# Side-chain replacements in a minibinder against an Erythrobacter Rossmann fold protein

A binder at this site had to cover a chemically mixed surface on a Rossmann fold domain-containing protein from Erythrobacter sp. Arginines projected from a helix, aromatic and aliphatic side chains lay nearby, and loops and a strand exposed backbone groups that would need hydrogen-bond partners once shielded from water. All structures and binding effects described here were computed, and none was measured.

Target sequence: MALAQYQVSELPESPLEASAAFFAEHLDAARSVACGGDLLIILPSAGPDHAEWRQAVARDMARDAAPSRVNVIGAGDQAQKETLIRYLADAKGVTGHYSQTND

Starting design (86 residues): NSILEEFDKTDFSEDDLQEIMKEFLEILEENPESGIDAETQAKSLEASGDLKEALKNMVLMLFLNNEEVPKKFLSVIRRVVKRKKQ

Folding the sequences together gives this model.
């Protein structure tokens, strides 16, 4: 079964502005996709100061979608992004996680 | 051989897998900084249809994001694998 993907191309650089933009511009659309099954949210690469809000998105969306899975990645590298997508498509049980690709 | 390769080779009973799951969920509850909700994780593990595979997937995913929580999960796996080899 294919994993649904919701990709966000750009977000503000600061954590406060990025999270506000995500909730204002993307949350409803992402929740709509999650109604149809498992979801991966793909955000731009970001430093560790974004990790807490991104992990909270993963946790809270997964809580609402259970038993459907919702996970979040921060993806800067296309090859690592594709590897994570393939892994997460088949990763039974994995939900509510945020990870960032390296470089 | 890694411990995850030994995990794959071990024939766990359903009771063994439930014990491993319970201890993994307790670790998540004891390490709230992970940001992973134990109740939500439990629902996903129970719905997976293959608890052994789901537990392995969860450990692999956690290595991507956190050093301390995966070490505790591996300790649980090592203990149960060792007991099954008796």
């Amino acid at each position: 079964m294919a994993l649904a993907q919701y990709q966000v191309s750009e977000l503000p650089e600061s954590p406060l502005e990025a999270s506000a933009a995500f909730f204002a511009e993307h949350l409803d659309a992402a929740r709509s996709v999650a109604c149809g099954g498992d979801l991966l949210i793909i955000l731009p690469s970001a430093g560790p100061d974004h990790a807490e809000w991104r992990q909270a998105v993963a946790r809270d969306m997964a809580r609402d979608a259970a038993p459907s899975r919702v996970n979040v990645i921060g993806a800067g590298d296309q090859a690592q992004k594709e590897t994570l997508i393939r892994y997460l498509a088949d990763a039974k049980g994995v939900t509510g996680h945020y990870s960032q690709t390296n470089d | 051989n890694s411990i995850l390769e030994e995990f794959d080779k071990t024939d766990f009973s359903e009771d063994d897998l439930q014990e491993i799951m319970k201890e993994f969920l307790e670790i998540l509850e004891e390490n709230p900084e992970s940001g992973i909700d134990a109740e939500t994780q439990a629902k996903s593990l129970e719905a997976s249809g293959d608890l052994k595979e789901a537990l392995k997937n969860m450990v692999l995913m956690l290595f991507l994001n956190n050093e301390e929580v995966p070490k505790k999960f591996l300790s649980v796996i090592r203990r149960v694998v060792k007991r099954k080899k008796q």

The starting design met the target through its third and fourth helices and the loop preceding them. Each candidate was made from, and compared with, the best design so far, called the parent. All replacements were in the binder.

## 1. Gln41→Asn + Ser44→Lys

Both original residues, in helix 3, hydrogen-bonded to the backbone of target Gly93. Gln41 also bonded to target His97, and Ser44 lay against target Gly93 and Thr95. Predicted binding was sharply reduced, and the parent was kept. The complex could not be modelled reliably, so the new contacts were unknown. Asparagine may have been too short or lysine too long for this loop.

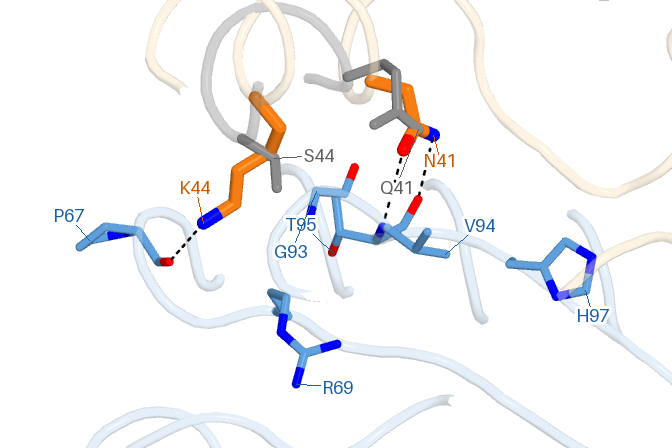
Gln41→Asn and Ser44→Lys near target Gly93, Thr95 and His97, with old side chains in gray, new ones in orange and target residues in blue. The close-ups each come from a single predicted structure, whose polar contacts are dashed; the text counts only contacts that most of the models share.

## 2. Asp37→Ala

Asp37, in the loop before helix 3, formed a salt bridge with target Arg63. The predicted effect was negative, and alanine was not adopted. No dependable binding arrangement emerged. Because this replacement was made alone, it suggested that the carboxylate helped anchor the loop to the arginine.

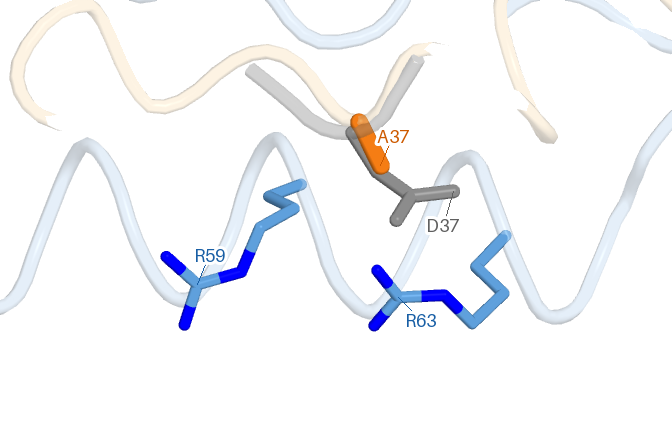
Asp37→Ala beside target Arg59 and Arg63.

## 3. Leu45→Tyr + Asp50→His

Leu45 in helix 3 grazed target Gly93, and Asp50 in the following loop grazed target Lys92. Predicted binding was essentially unchanged, so the parent stood. Tyr45 remained peripheral, while His50 rested against the lysine. Elsewhere, the binder gained contacts with target Arg59 but lost others with Gln55, Ala62 and His97. These gains and losses may have cancelled.

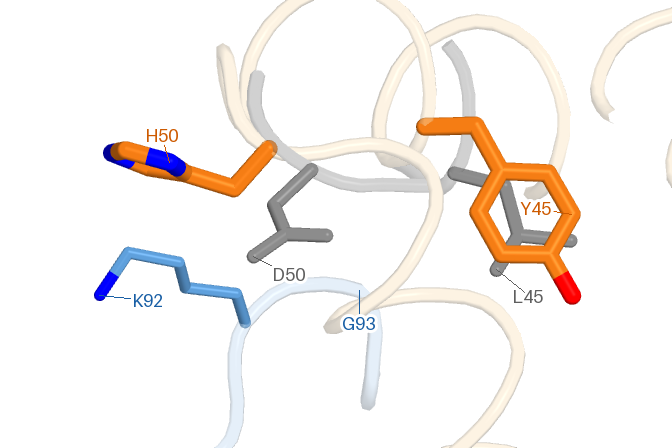
Leu45→Tyr and Asp50→His near target Gly93 and Lys92.

## 4. Ser34→Thr + Met58→Ser

Loop residue Ser34 made only slight contact with target Gln55, as did Met58 in helix 4 with target Val94. The pair was predicted to strengthen binding, and this candidate became the parent. Thr34 stayed marginal, and Ser58 lightly touched target Gly93, Val94 and His97. Binder Ala47 now met target Pro67, while binder Gln41 lost its bond to His97. A smaller residue at 58 may have let the helices settle differently, although neither replacement was tested alone.

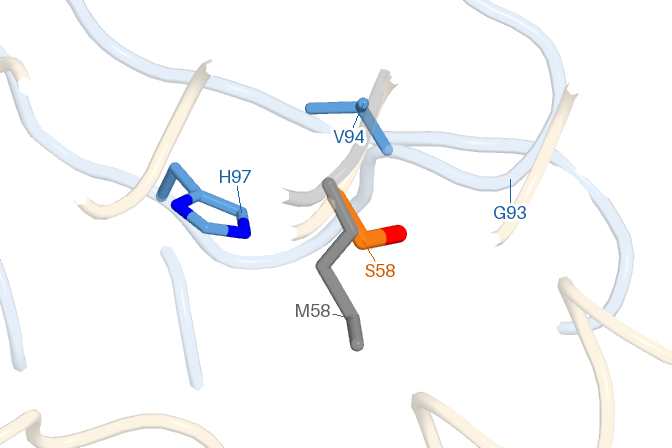
Met58→Ser near target Gly93, Val94 and His97.

## 5. Ile36→Val + Ser44→Asn

Loop residue Ile36 lay against target His97, while Ser44 bonded to the backbone of target Gly93 and touched Thr95. The predicted effect was strongly negative, and the candidate was dropped. Val36 still reached His97. Asn44 kept the serine's contacts, added a bond to the backbone of target Pro67 and touched Arg69, but binder Ala47 lost Pro67. The contacts did not explain so large a decline, nor show which replacement caused it.

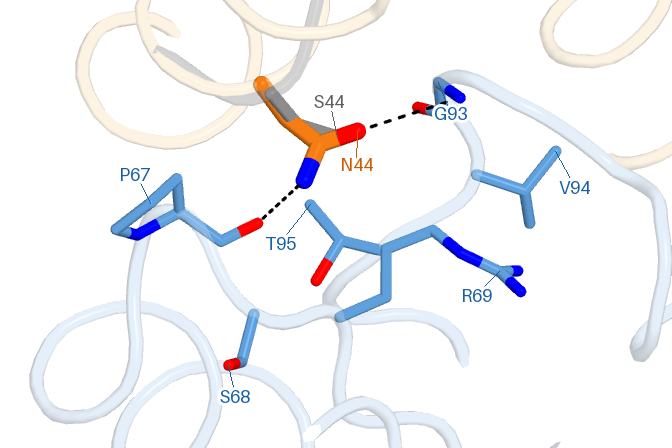
Ser44→Asn among target Pro67, Arg69, Gly93 and Thr95.

## 6. Thr40→Gln

Thr40 in helix 3 sat against target Ala62 and Arg63. Predicted binding fell steeply, leaving the parent in place. Gln40 kept both contacts and bonded to the backbone of target Arg59, and further hydrogen bonds appeared elsewhere. However, binder Gly35, Lys43 and Ala47 lost their contacts with target Gln55, Ala66 and Pro67, respectively. The longer side chain probably displaced helix 3, at a cost that the added bonds did not repay.

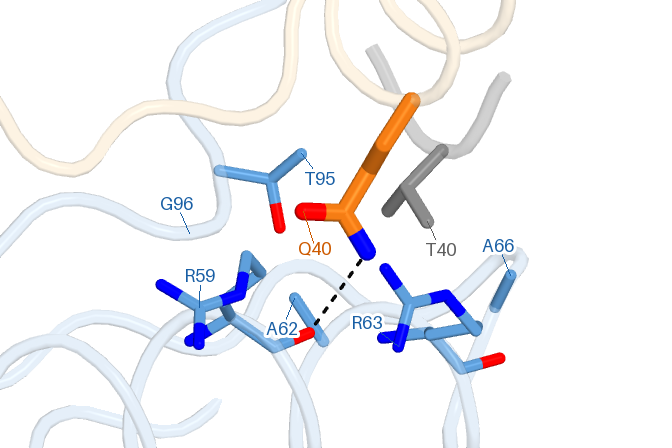
Thr40→Gln beside target Arg59, Ala62 and Arg63.

## 7. Ile36→Leu + Asp50→Glu + Met61→Ala + Asn65→Tyr

Ile36 touched target His97, and Asp50 brushed target Lys92. In helix 4, Met61 lay among target Tyr87, Leu88, Val94 and His97, while Asn65 bonded to target Ser99 and the Tyr98 backbone. This combination was predicted to weaken binding greatly and was discarded.

Leu36 added contact with target Gly96, and Glu50 formed a salt bridge with Lys92. Ala61 gained a backbone bond to Tyr87 but no longer reached Leu88, and Tyr65 traded its strand hydrogen bonds for contact with His97. Binder Gly35 and Gln41 also lost hydrogen bonds. Poorer hydrophobic filling and lost polar pairing plausibly outweighed the new salt bridge.

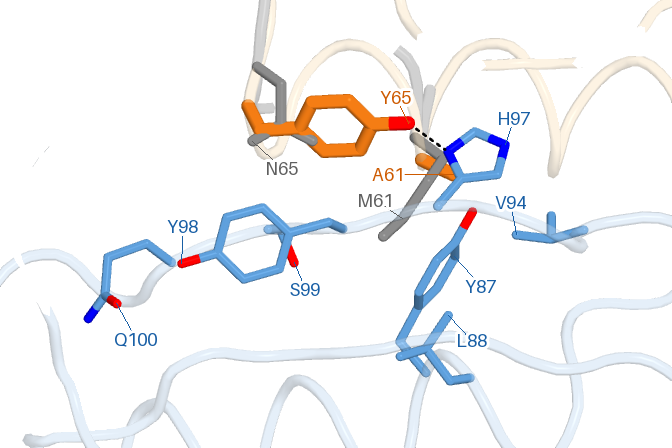
Met61→Ala and Asn65→Tyr near target Tyr87, Leu88, His97, Tyr98 and Ser99.

## 8. Ser48→Glu + Asn65→Trp

Ser48 in helix 3 skimmed target Lys92 and Gly93, and Asn65 bonded to target Tyr98 and Ser99. Predicted binding was greatly reduced, and the parent was retained. The binder's placement was too uncertain to assign contacts. As in candidate 7, an aromatic ring probably could not reproduce the amide's pairing with the strand, although Glu48 may also have contributed.

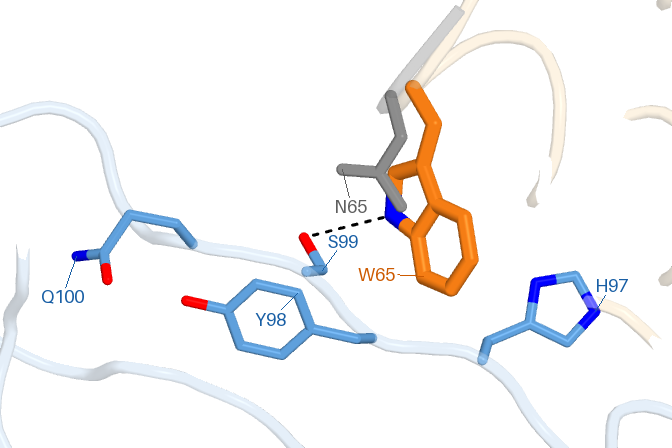
Asn65→Trp beside target His97, Tyr98 and Ser99.

## 9. Gly35→Gln + Lys43→Trp

Loop residue Gly35 made a backbone hydrogen bond to target Gln55, and Lys43 in helix 3 touched target Ala66. The replacements were predicted to weaken binding and were not kept. Gln35 touched Gln55 without that bond, while Trp43 covered Ala66 and Pro67. Binder Ala47 lost target Pro67, and binder Met61 lost target Tyr87. The loop may have needed glycine's flexibility, or the indole may have crowded out neighboring contacts.

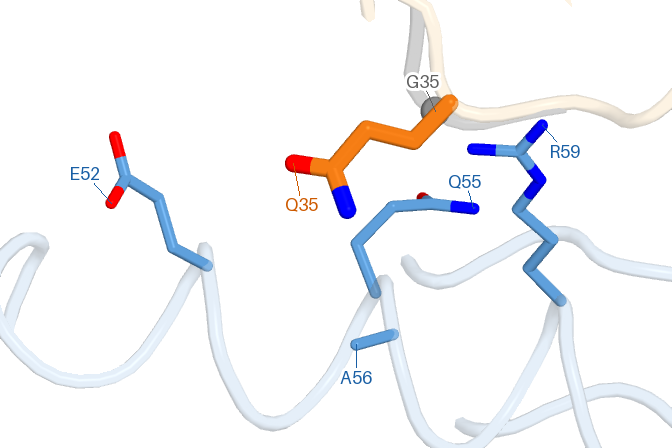
Gly35→Gln near target Gln55, Ala56 and Arg59.

## 10. Ser44→Asn + Leu60→Phe + Asn66→His + Phe73→Ala

Ser44 bonded to the backbone of target Gly93, and Leu60 in helix 4 just reached target Tyr87. Asn66 and Phe73 had no persistent contact with the target. Predicted binding was improved, and all four replacements were carried forward.

Asn44 bonded to the backbones of both target Pro67 and Gly93, while His66 and Ala73 still made no steady contact. Phe60 lay against target Tyr87, which lost its contacts with binder Asn57 and Met61. Binder Ile36 gained target Gly96, and binder Ser58 bonded to the Gly93 backbone. The bridging amide and the aromatic pairing were both plausible contributors. Yet Asn44 had made the same bonds in candidate 5, so any benefit from it apparently depended on the accompanying replacements.

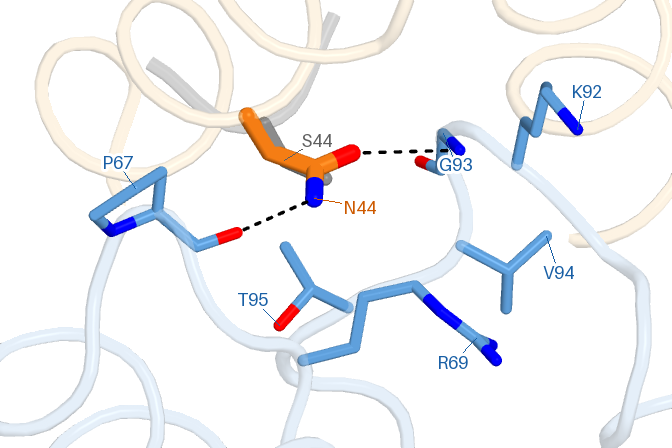
Ser44→Asn among target Pro67, Gly93 and Thr95.

## 11. Phe24→Tyr

Phe24 in helix 2 had no lasting contact with the target. Predicted binding stayed about level, and phenylalanine was retained. Tyr24 likewise stayed off the interface, which probably explained the neutral result. Binder Asn57 gained a hydrogen bond to target Tyr87, while binder Ser58 lost its bond to target Gly93.

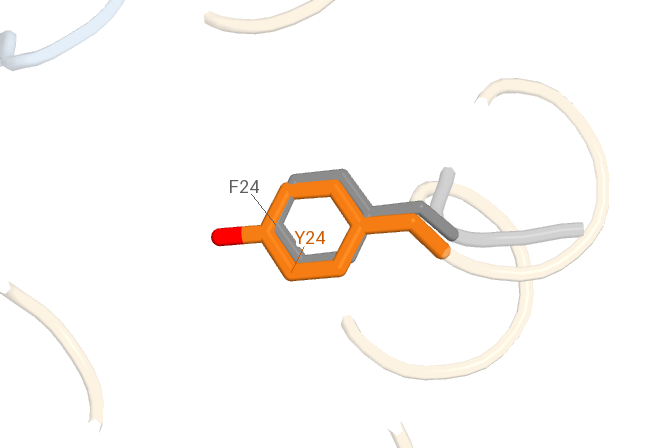
Phe24→Tyr, with no target residue close enough to be drawn.

## 12. Leu45→Phe

Leu45 made only glancing contact with target Gly93. The predicted effect was positive, and Phe45 entered the parent. The ring was just as peripheral as the leucine. Binder Asn57 gained a bond to target Tyr87 and binder Ser58 lost one to Gly93, but the same exchange had accompanied no gain in candidate 11. The contacts therefore left this improvement unexplained.

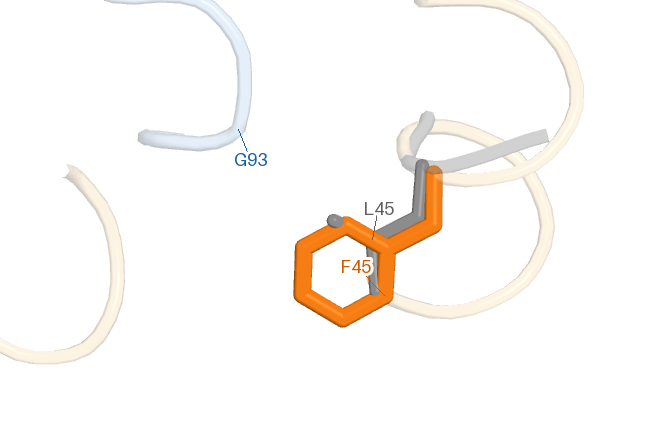
Leu45→Phe near target Gly93.

## 13. Asn44→Tyr + Asn57→Phe + Ser58→His + Phe60→Tyr

Asn44 bridged the backbones of target Pro67 and Gly93. In helix 4, Asn57 bonded to target Tyr87 and the Lys92 backbone, Ser58 brushed target Gly93, Val94 and His97, and Phe60 lay against Tyr87. Predicted binding was much reduced, and none of the replacements was adopted. No trustworthy model of the complex resulted. Putting rings in place of three small polar residues probably crowded the target loop and removed its hydrogen-bond partners.

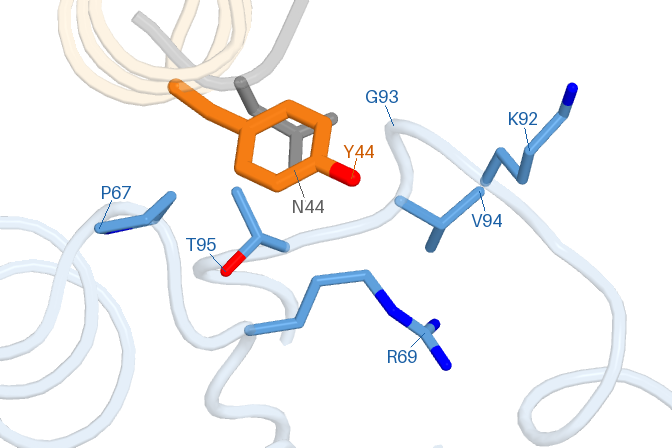
Asn44→Tyr near target Pro67, Arg69, Gly93 and Thr95.

## 14. Phe24→Tyr + Leu62→Met

Phe24 lay outside the interface, whereas Leu62 in helix 4 rested against target His97. The predicted effect was negligible, and the parent remained. Tyr24 again made no steady contact, and Met62 still met His97. Binder Asn44 fitted less closely against target Gly93, and binder Met61 lost target Leu88. Methionine appeared to be an adequate nonpolar substitute for leucine here.

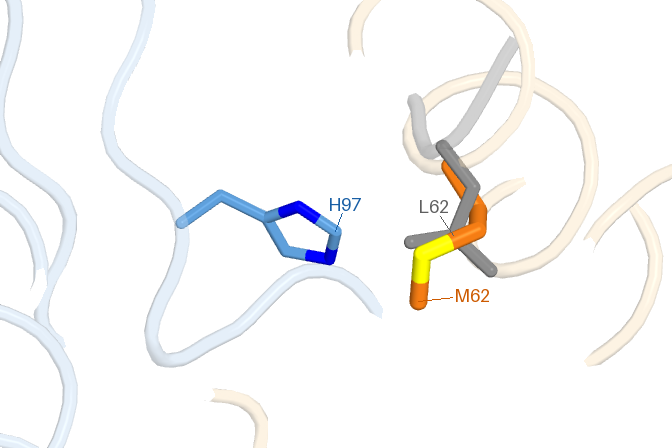
Leu62→Met beside target His97.

## 15. Ala47→Gly + Glu53→Gln + Phe60→Met + Leu62→Arg

Ala47, Phe60 and Leu62 lay against target Pro67, Tyr87 and His97, respectively, and Glu53 in helix 4 grazed target Lys92. The set was predicted to weaken binding severely and was rejected.

Gly47 scarcely reached Pro67, Met60 lost Tyr87, Gln53 stayed marginal and Arg62 still touched His97. Binder Ile36 shifted from His97 to target Arg59, binder Thr40 lost target Ala62, and binder Asn57 lost its bond to Tyr87. Diminished nonpolar contact and a new charge beside His97 were both possible causes.

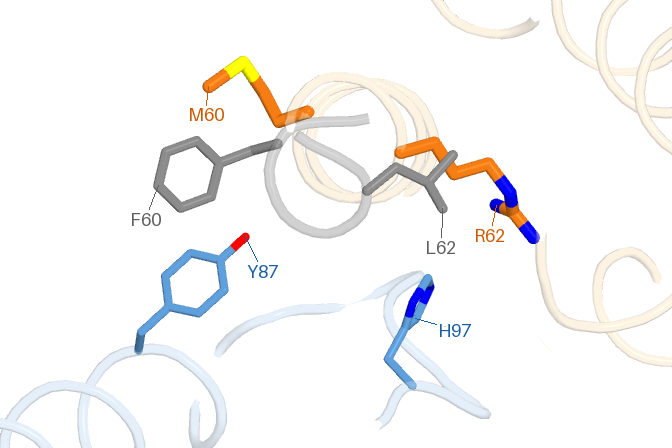
Phe60→Met and Leu62→Arg near target Tyr87 and His97.

## 16. Ile3→Thr + Phe63→Ser

Neither Ile3 in helix 1 nor Phe63 in helix 4 consistently touched the target. Predicted binding was improved, and the candidate became the parent. Both new residues also stayed clear of the target, so the contacts offered no explanation. An indirect effect on the binder's fold was possible.

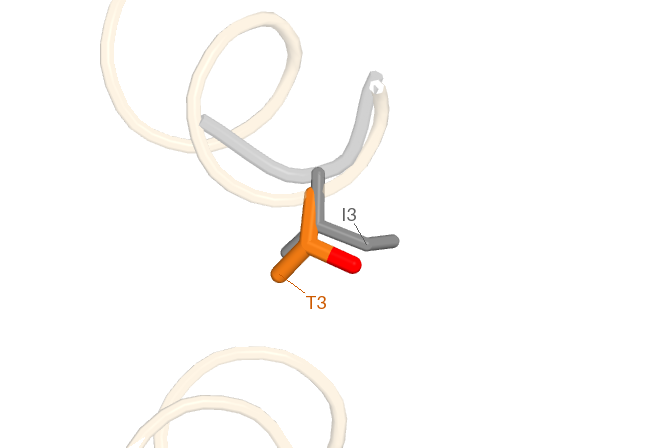
Ile3→Thr, with no target residue near enough to be shown.

## The resulting design

Candidate 16 was the best overall, with a confidently modelled interface and predicted binding far better than that of the starting design. It carried Ile3→Thr + Ser34→Thr + Ser44→Asn + Leu45→Phe + Met58→Ser + Leu60→Phe + Phe63→Ser + Asn66→His + Phe73→Ala.

Final sequence: NSTLEEFDKTDFSEDDLQEIMKEFLEILEENPETGIDAETQAKNFEASGDLKEALKNSVFMLSLNHEEVPKKALSVIRRVVKRKKQ

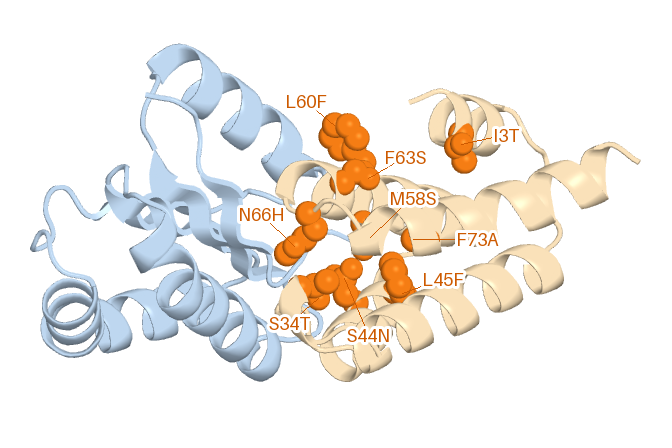
The final complex, with the target in pale blue, the binder in pale orange and side chains that differ from the start as orange spheres.

## What the predictions favor at this site

Along the target's arginine-bearing helix, the predictions favor an acidic residue at binder position 37 facing Arg63 and a compact one at 40 against Ala62 and Arg63. These preferences have the most direct support, since each position was tested alone.

The remaining preferences rest on combined replacements and modelled contacts. The target's exposed backbone appears to suit amide side chains: binder Gln41 for Gly93, Asn57 for Lys92, Asn65 for Tyr98 and, in the right context, Asn44 for Pro67 and Gly93. The patch formed by target Tyr87, Leu88, Val94 and His97 favors nonpolar partners, namely binder Ile36, Phe60, Met61 and leucine or methionine at 62. Small residues fit at binder positions 35, 47 and 58. Phe45 is also favored, although its contacts do not show why.

The predictions argue against removing the charge at binder position 37 or lengthening the side chain at 40. Less directly, they disfavor bulky rings at 44, 57, 58 and 65, and trimming the nonpolar side chains that meet the patch. An added hydrogen bond or salt bridge did not ensure better predicted binding, particularly when existing contacts were lost with it.